# Fitting a minibinder to the helical face of a DUF3243 protein

The surface we are looking at is mostly helical: a strip of leucine, isoleucine, alanine and aromatic side chains, bordered by polar and charged groups. It belongs to a DUF3243 domain-containing protein from Bacillota, and a 94-residue minibinder covers it. Every structure and binding outcome here comes from computation, with nothing measured.

The target: MLQFGQITTQIANWDNWKKFLGQAVEYANELGVPKERISALAQQAGDILASSVPTANPEQQTLKELWQVANEQEKQTLATLMTKLVSGR

The starting binder: SEEEELEEKIERLALEVLEGADSPSRERRNETFIRLSILMAGGVRFSPESVDRVLDLARTIRRDRGKPPYREYRKAVRFLRRQRREAIRAAARQ

Predicted starting complex, target first:
């Protein structure tokens, strides 16, 4: 059961959404997951999010639109850039 | 409706990811936790039962590491507890 019309106030804001995504990336780093693997996991999640999940803010909408026109290599690049953005690395 | 069919598809896909939580491989369990965390941060909602499985997975990963809480573990637990509360509220409206 999914509640996207009732997305939490914590992820409706772009800065908060980046913060929570950054926490997931830091978990991966602390668990020893290689950066390339983190980007691949983000790409897999991105495919589900972009195809099926309503966005909560204009920034997410822009990212979704880029994802929808991207080929697989471009999606990998977007996932890598997002991982770097949210982790400060 | 189209919206309801989309939500069911997303839930099915998310539950398929959640199957990795029961993997005998520590590496696969770690990756499953990361993938689920990313999906939840992106707005995918899980049933209260499914969120409880992710919380149990987080506890197992912490115990396997044998370390005091690392800084992001406490943040993860708070985020997951909020997702659980919202999943319970959504289920109660059905």

Binder helix 2 lies along the strip, with I34, I38 and L39 against hydrophobic target residues. Helix 1 reaches target I48 and S52, while helix 4 runs past target F20, Q23 and Y27. We compare each variant with the template, the best design so far, and carry changes forward only when they improve on it.

## 1. I10Y and L13I

We begin in helix 1, where binder I10 rests against target F4 and S52, and binder L13 against target I48. Predicted affinity rises sharply, and this becomes the template.

The binder shifts: Y10 meets target V53, and I13 keeps target I48. Binder L6, K9 and R35 gain contacts with target P54, S52 and L41, respectively. The new seating may explain the gain, though neither change can take sole credit.

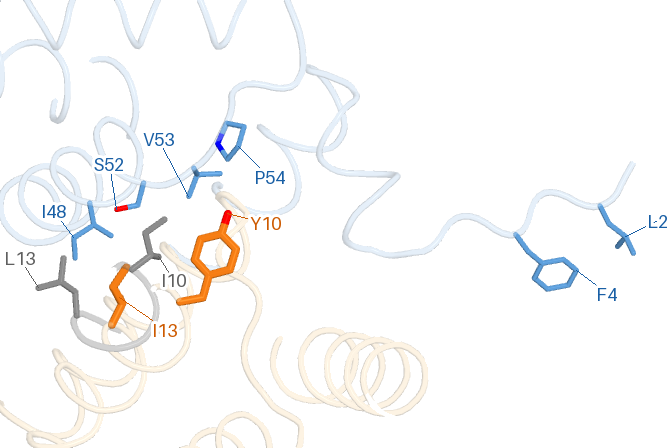
I10Y and L13I near target F4, I48, S52 and V53, with old side chains gray, new ones orange and target residues blue. Dashes in these pictures mark polar contacts in a single prediction; the text goes by what most predictions agree on, which may be fewer bonds.

## 2. E7A and I38M

Binder E7, in helix 1, has no lasting target contact, while binder I38, in helix 2, touches target A45. The modelled interface improves, and we keep both changes.

M38 reaches target L41 and A42 as well as A45, although binder F79 loses target I7. With A7 still out of contact, flexible methionine fitting a hydrophobic hollow is the likelier explanation, but it is not tested alone.

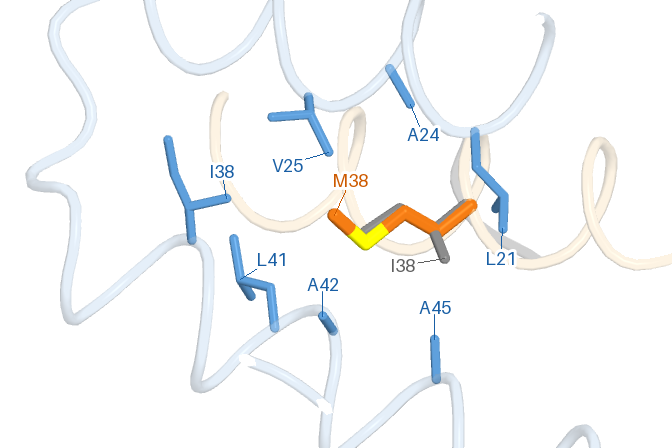
I38M among target L21, L41, A42 and A45.

## 3. I13M, R65K and Q83R

Binder I13 touches target I48, and binder Q83 has no steady partner. R65, in binder helix 3, hydrogen-bonds to the backbone of target E30 and leans on target L31. Predicted affinity is much lower.

M13 adds target S52 and R83 stays free, while binder R35 loses its packing against target Q44. K65 keeps target L31 but drops the hydrogen bond, so arginine's longer reach may matter.

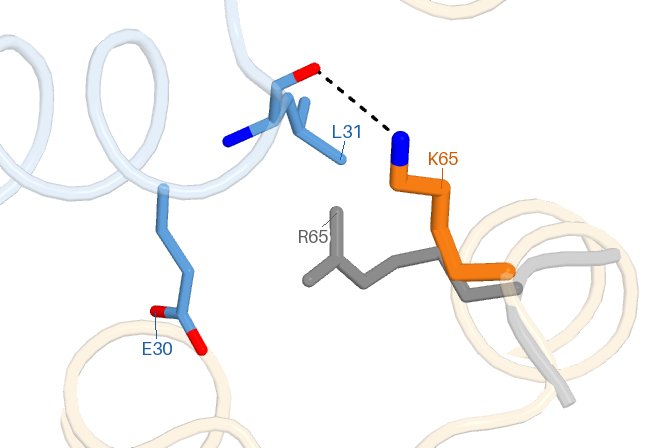
R65K beside target E30 and L31.

## 4. S37M and A87F

Binder S37, in helix 2, grazes target A24, and binder A87, in helix 4, makes no regular contact. Predicted affinity is about the same, so the template stays.

Binder A76 picks up target Y27, but neither new side chain gains a partner. Extra hydrophobic bulk presumably offers little unless it is buried.

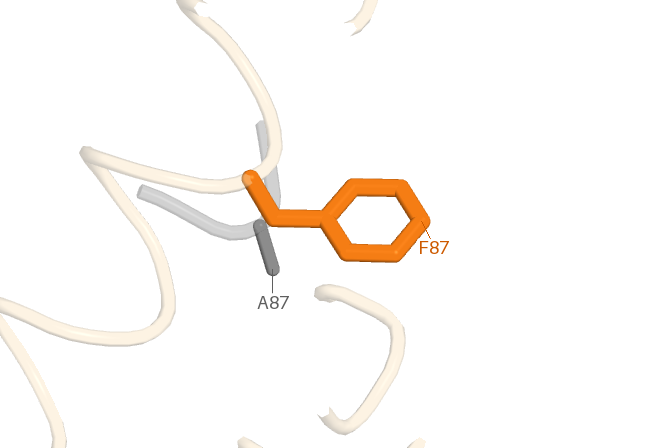
A87F, with no target residue near enough to draw.

## 5. M38L and K75I

Binder M38 sits against target L41, A42 and A45, while K75, in binder helix 4, only brushes target Q23. Predicted affinity hardly moves, and neither change is kept.

L38 trades target A42 for A24, and I75 settles against target Q23. Target E30 gains a salt bridge with binder R65 but also comes near the like-charged binder E72. These exchanges may cancel, and leucine seems an acceptable substitute.

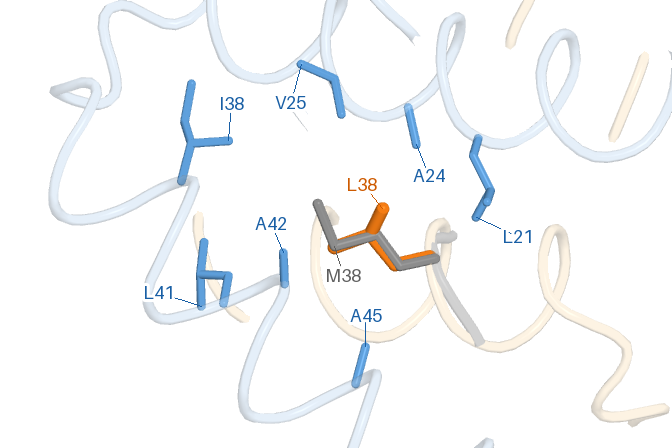
M38L among target A24, L41, A42 and A45.

## 6. F33I and R65V

Binder F33, in helix 2, lies against target Y27, and binder R65 holds target E30 and L31. The modelled interface deteriorates severely.

No reliable binding arrangement emerges, so we cannot read new contacts. Plausibly, these shorter, branched side chains replace neither the aromatic packing nor the hydrogen bond.

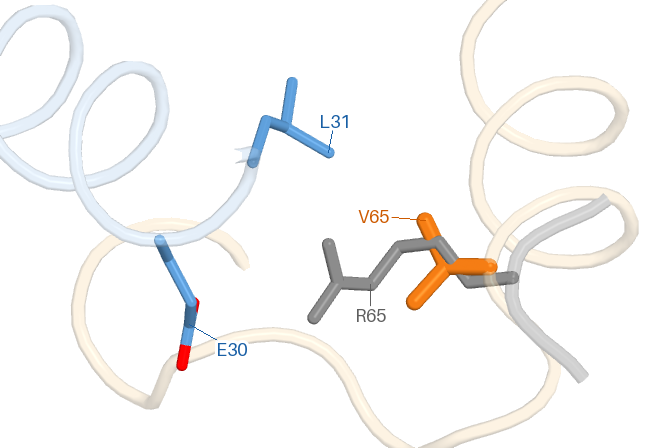
R65V near target E30 and L31, with the variant laid onto the template's pose.

## 7. G43F and E86S

G43, in a binder loop, skims target I11 and V53, while E86, in binder helix 4, hydrogen-bonds to target Q10. Predicted affinity falls steeply.

The binder's placement becomes uncertain. A ring may crowd a turn suited to glycine, and serine may be too short to reach target Q10.

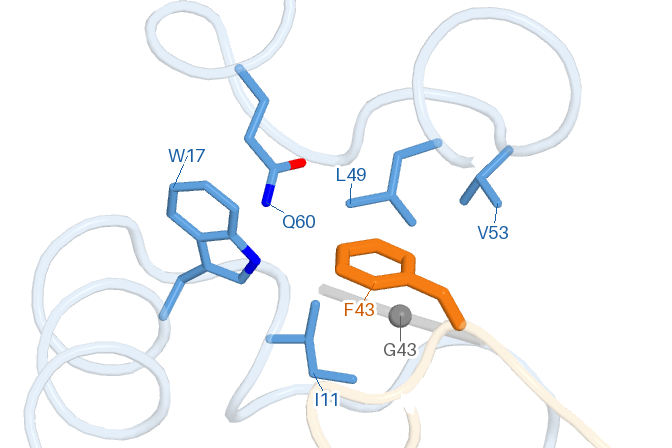
G43F near target I11, W17 and V53.

## 8. R35L, V44F and R65W

Binder R35 lies along target L41 and hydrogen-bonds to target Q44. Binder V44, in a loop, lightly touches target L49 and V53, and binder R65 engages target E30 and L31. Predicted affinity decreases greatly.

L35 meets target Q44 and A45, and F44 meets target I48 and V53, but W65 finds no steady partner. The added hydrophobic packing apparently fails to repay the lost hydrogen bonds.

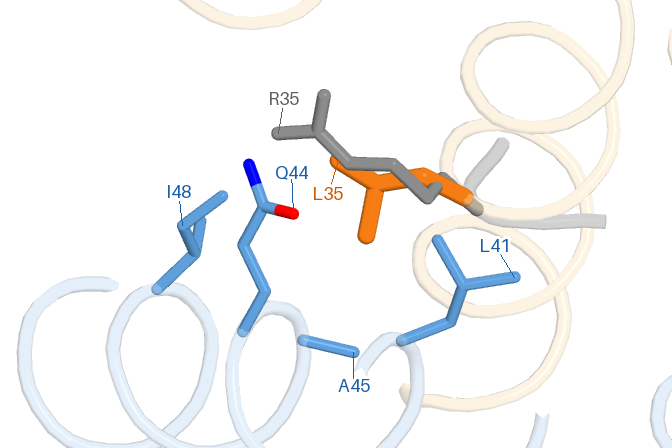
R35L beside target L41, Q44, A45 and I48.

## 9. A41S, G42P and E72A

At the end of helix 2, binder A41 contacts target F20 and L21, and binder G42 grazes a patch including target W17 and L49. E72, in binder helix 4, touches target E26, Y27 and E30. Predicted affinity is far lower.

The binder moves. P42 meets target F20, S41 makes only glancing contact, and A72 retains just target Y27. Proline may distort the helix end, while serine is a poor match for hydrophobic neighbours.

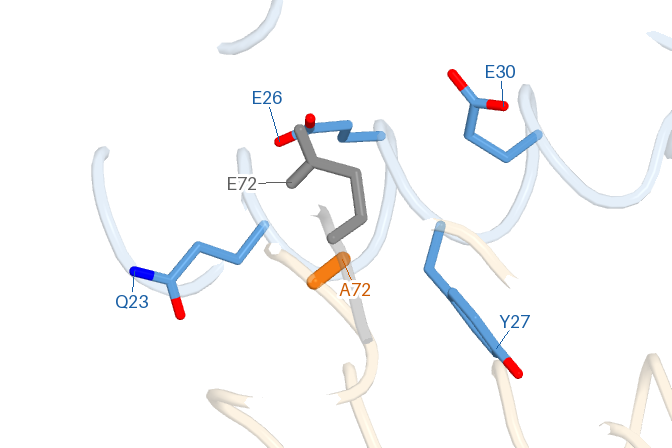
E72A near target E26, Y27 and E30.

## 10. K9G and S37T

Binder K9, in helix 1, rests on target S52, and binder S37 just reaches target A24. Predicted affinity holds level, and the template stands.

G9 gives up its contact, while T37 behaves much like serine. The lysine contact therefore looks dispensable.

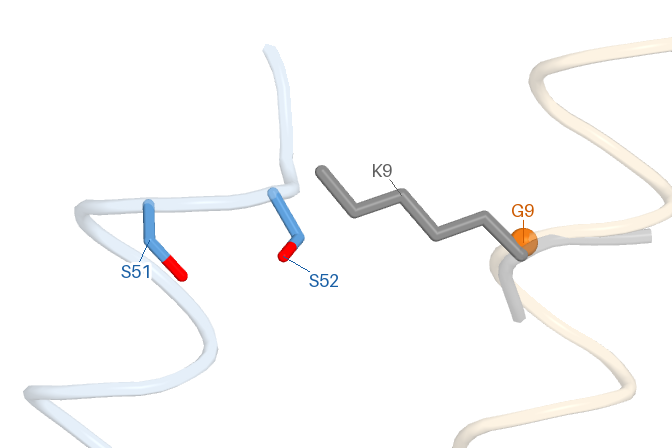
K9G beside target S51 and S52.

## 11. G42N and Y70E

Binder G42 sits lightly against the patch around target W17 and L49, and Y70, in a binder loop, brushes target E30. We see a large decrease in predicted affinity.

N42 hydrogen-bonds to target W17 and Q60 and touches target L49, while E70 has no stable contact. These contacts do not explain the loss. Burying a polar amide, or placing an acid near target E30, could be costly.

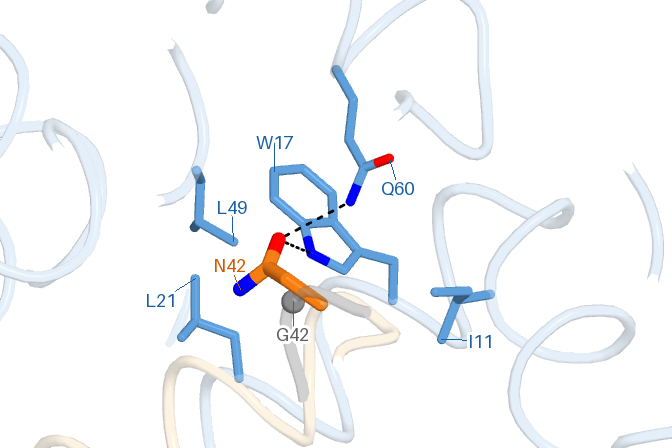
G42N among target W17, L49 and Q60.

## 12. Y10W, N30L and Y73R

Binder Y10, N30 and Y73 lie against target V53, L31 and Y27, respectively. Here the modelled interface deteriorates markedly.

W10 hydrogen-bonds to the backbone of target S52, and L30 adds target V33. However, R73 leaves target Y27, and binder R65 loses its bond to target E30. Losses around that target helix may outweigh the local gains.

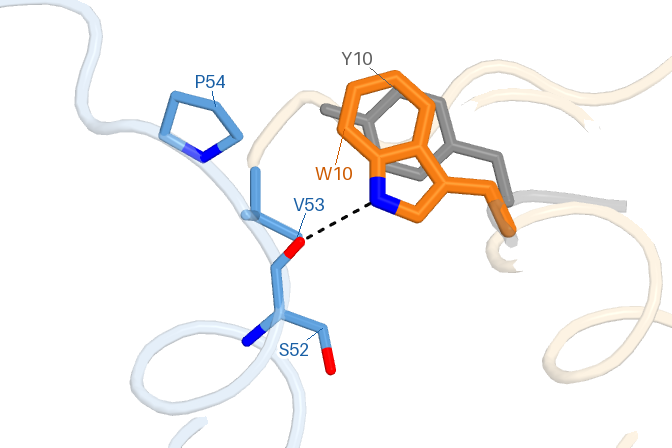
Y10W near target S52, V53 and P54.

## 13. E31K and I34Q

In helix 2, binder E31 forms a salt bridge with target R37 and touches target L41. Binder I34 nestles among target Y27, A28, L31 and L41. Predicted affinity falls a long way.

The prediction settles on no dependable complex. Lysine might repel target R37, and glutamine would bring a polar group into a hydrophobic site.

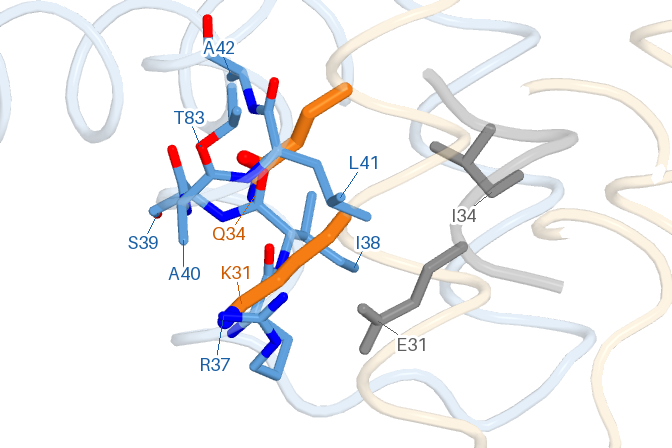
I34Q and E31K near target R37 and L41, with the variant laid onto the template's pose.

## 14. E31I and V44F

Binder E31 pairs with target R37, while binder V44 skims target L49 and V53. Predicted affinity comes out much lower.

The binder cannot be placed with confidence. Isoleucine offers the target arginine no polar partner, and phenylalanine may crowd the loop, but we cannot separate these effects.

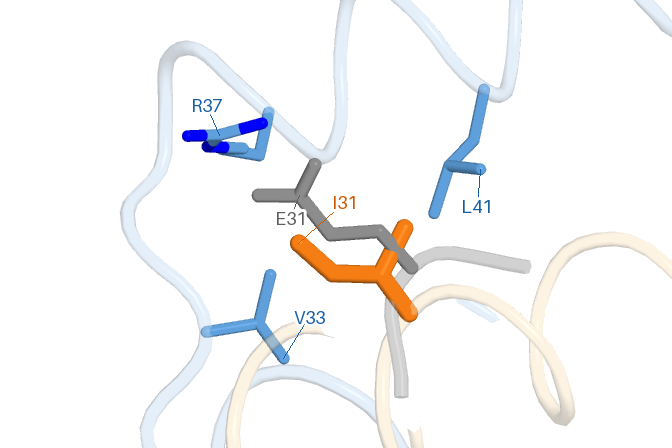
E31I beside target V33, R37 and L41.

## 15. Y10F, N30W and K75Q

Binder Y10 contacts target V53, binder N30 contacts target L31, and binder K75 grazes target Q23. The modelled interface deteriorates drastically.

Again there is no trustworthy arrangement to inspect. Tryptophan's bulk at position 30 is a reasonable suspect, although the missing tyrosine hydroxyl could also matter.

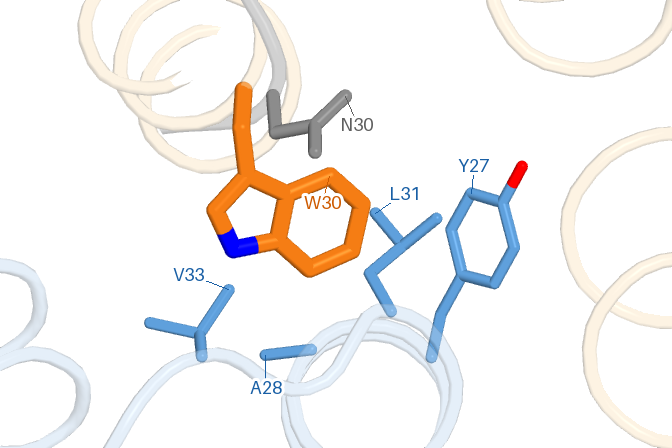
N30W near target Y27, L31 and V33, with the variant laid onto the template's pose.

## 16. R71Y and E72Y

In helix 4, binder R71 brushes target E30. Binder E72 lies against target E26, Y27 and E30, with a backbone hydrogen bond to the last. Predicted affinity is essentially unchanged, so we keep the template.

Both tyrosines reproduce the old contacts, suggesting that neither original charge is essential.

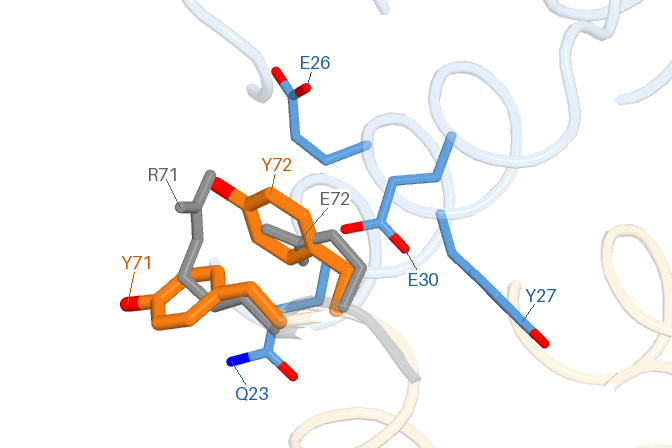
E72Y and R71Y near target E26, Y27 and E30.

## 17. E31H, I34V and Y70S

Binder E31 bridges to target R37, binder I34 sits among target Y27, A28, L31 and L41, and binder Y70 skims target E30. Predicted affinity increases, and all these changes enter the template.

H31 lies against target V33, R37 and L41, the smaller V34 keeps target A28 and L41, and S70 hydrogen-bonds to target E30. The salt bridge is evidently replaceable. Histidine's packing and serine's bond may both help, though their shares are unknown.

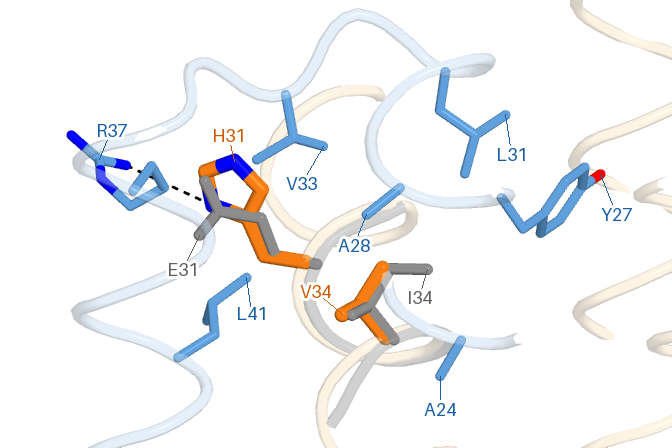
I34V and E31H among target A28, V33, R37 and L41.

## 18. N30S and H31A

Binder N30 touches target L31, and binder H31 spans target V33, R37 and L41. Predicted affinity decreases sharply.

S30 scarcely reaches target L31, and A31 keeps only target L41. Binder E72 also approaches the like-charged target E26. The shorter side chains probably leave this patch underfilled.

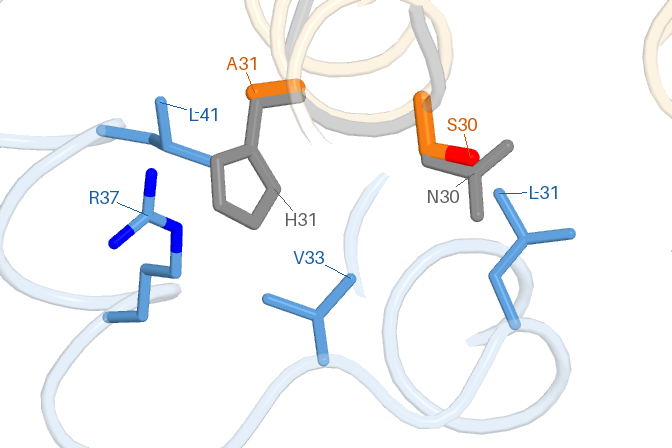
H31A and N30S near target L31, V33, R37 and L41.

## 19. R71I and E72F

Binder R71 now has no steady partner, while binder E72 touches target E26 and Y27 and sits near target E30. Predicted affinity is far lower.

The binder adopts a different pose, with I71 on target Q23 and F72 against target F20, Q23, A24 and Y27. Since tyrosines are tolerated here, size alone seems an unlikely cause. This wholly nonpolar pair may instead draw helix 4 onto the hydrophobic strip.

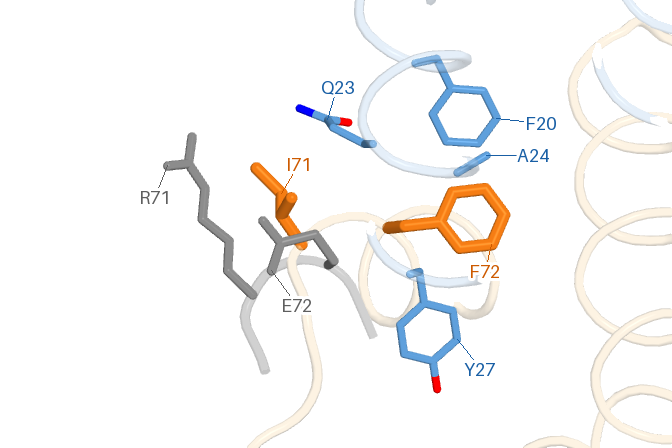
E72F and R71I near target F20, Q23, A24 and Y27, with the old binder laid onto the new pose.

## What this target wants from a binder

The best design is variant 17, which carries E7A, I10Y, L13I, E31H, I34V, I38M and Y70S. Its predicted affinity is far higher than the starting binder's, and its interface is modelled with confidence.

Its sequence: SEEEELAEKYERIALEVLEGADSPSRERRNHTFVRLSMLMAGGVRFSPESVDRVLDLARTIRRDRGKPPSREYRKAVRFLRRQRREAIRAAARQ

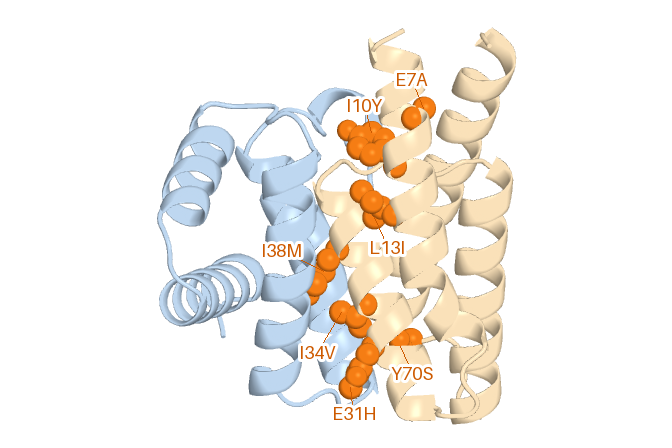
The whole final complex, with the target pale blue, the binder pale orange and side chains that differ from the start as orange spheres.

The predictions favor a hydrophobic centre on binder helix 2: F33 against target Y27, valine or isoleucine at 34, methionine or leucine at 38 over target L41 and A45, and L39 beside target I48 and L49. In helix 1, they favor Y10 and I13 together, against target V53 and I48.

Around that centre, they favor polar side chains that also pack. Binder N30 and H31 cover target L31, V33 and R37, binder R35 bonds to target Q44, and binder R65 and S70 both engage target E30.

Because changes come in groups, the warnings are inferences. The predictions disfavor replacing binder R65 or the glycines at 42 and 43, putting a polar group at 34, greatly resizing 30, or making 71 and 72 both nonpolar. Added hydrophobic bulk at the rim seems a poor trade when it costs an existing hydrogen bond.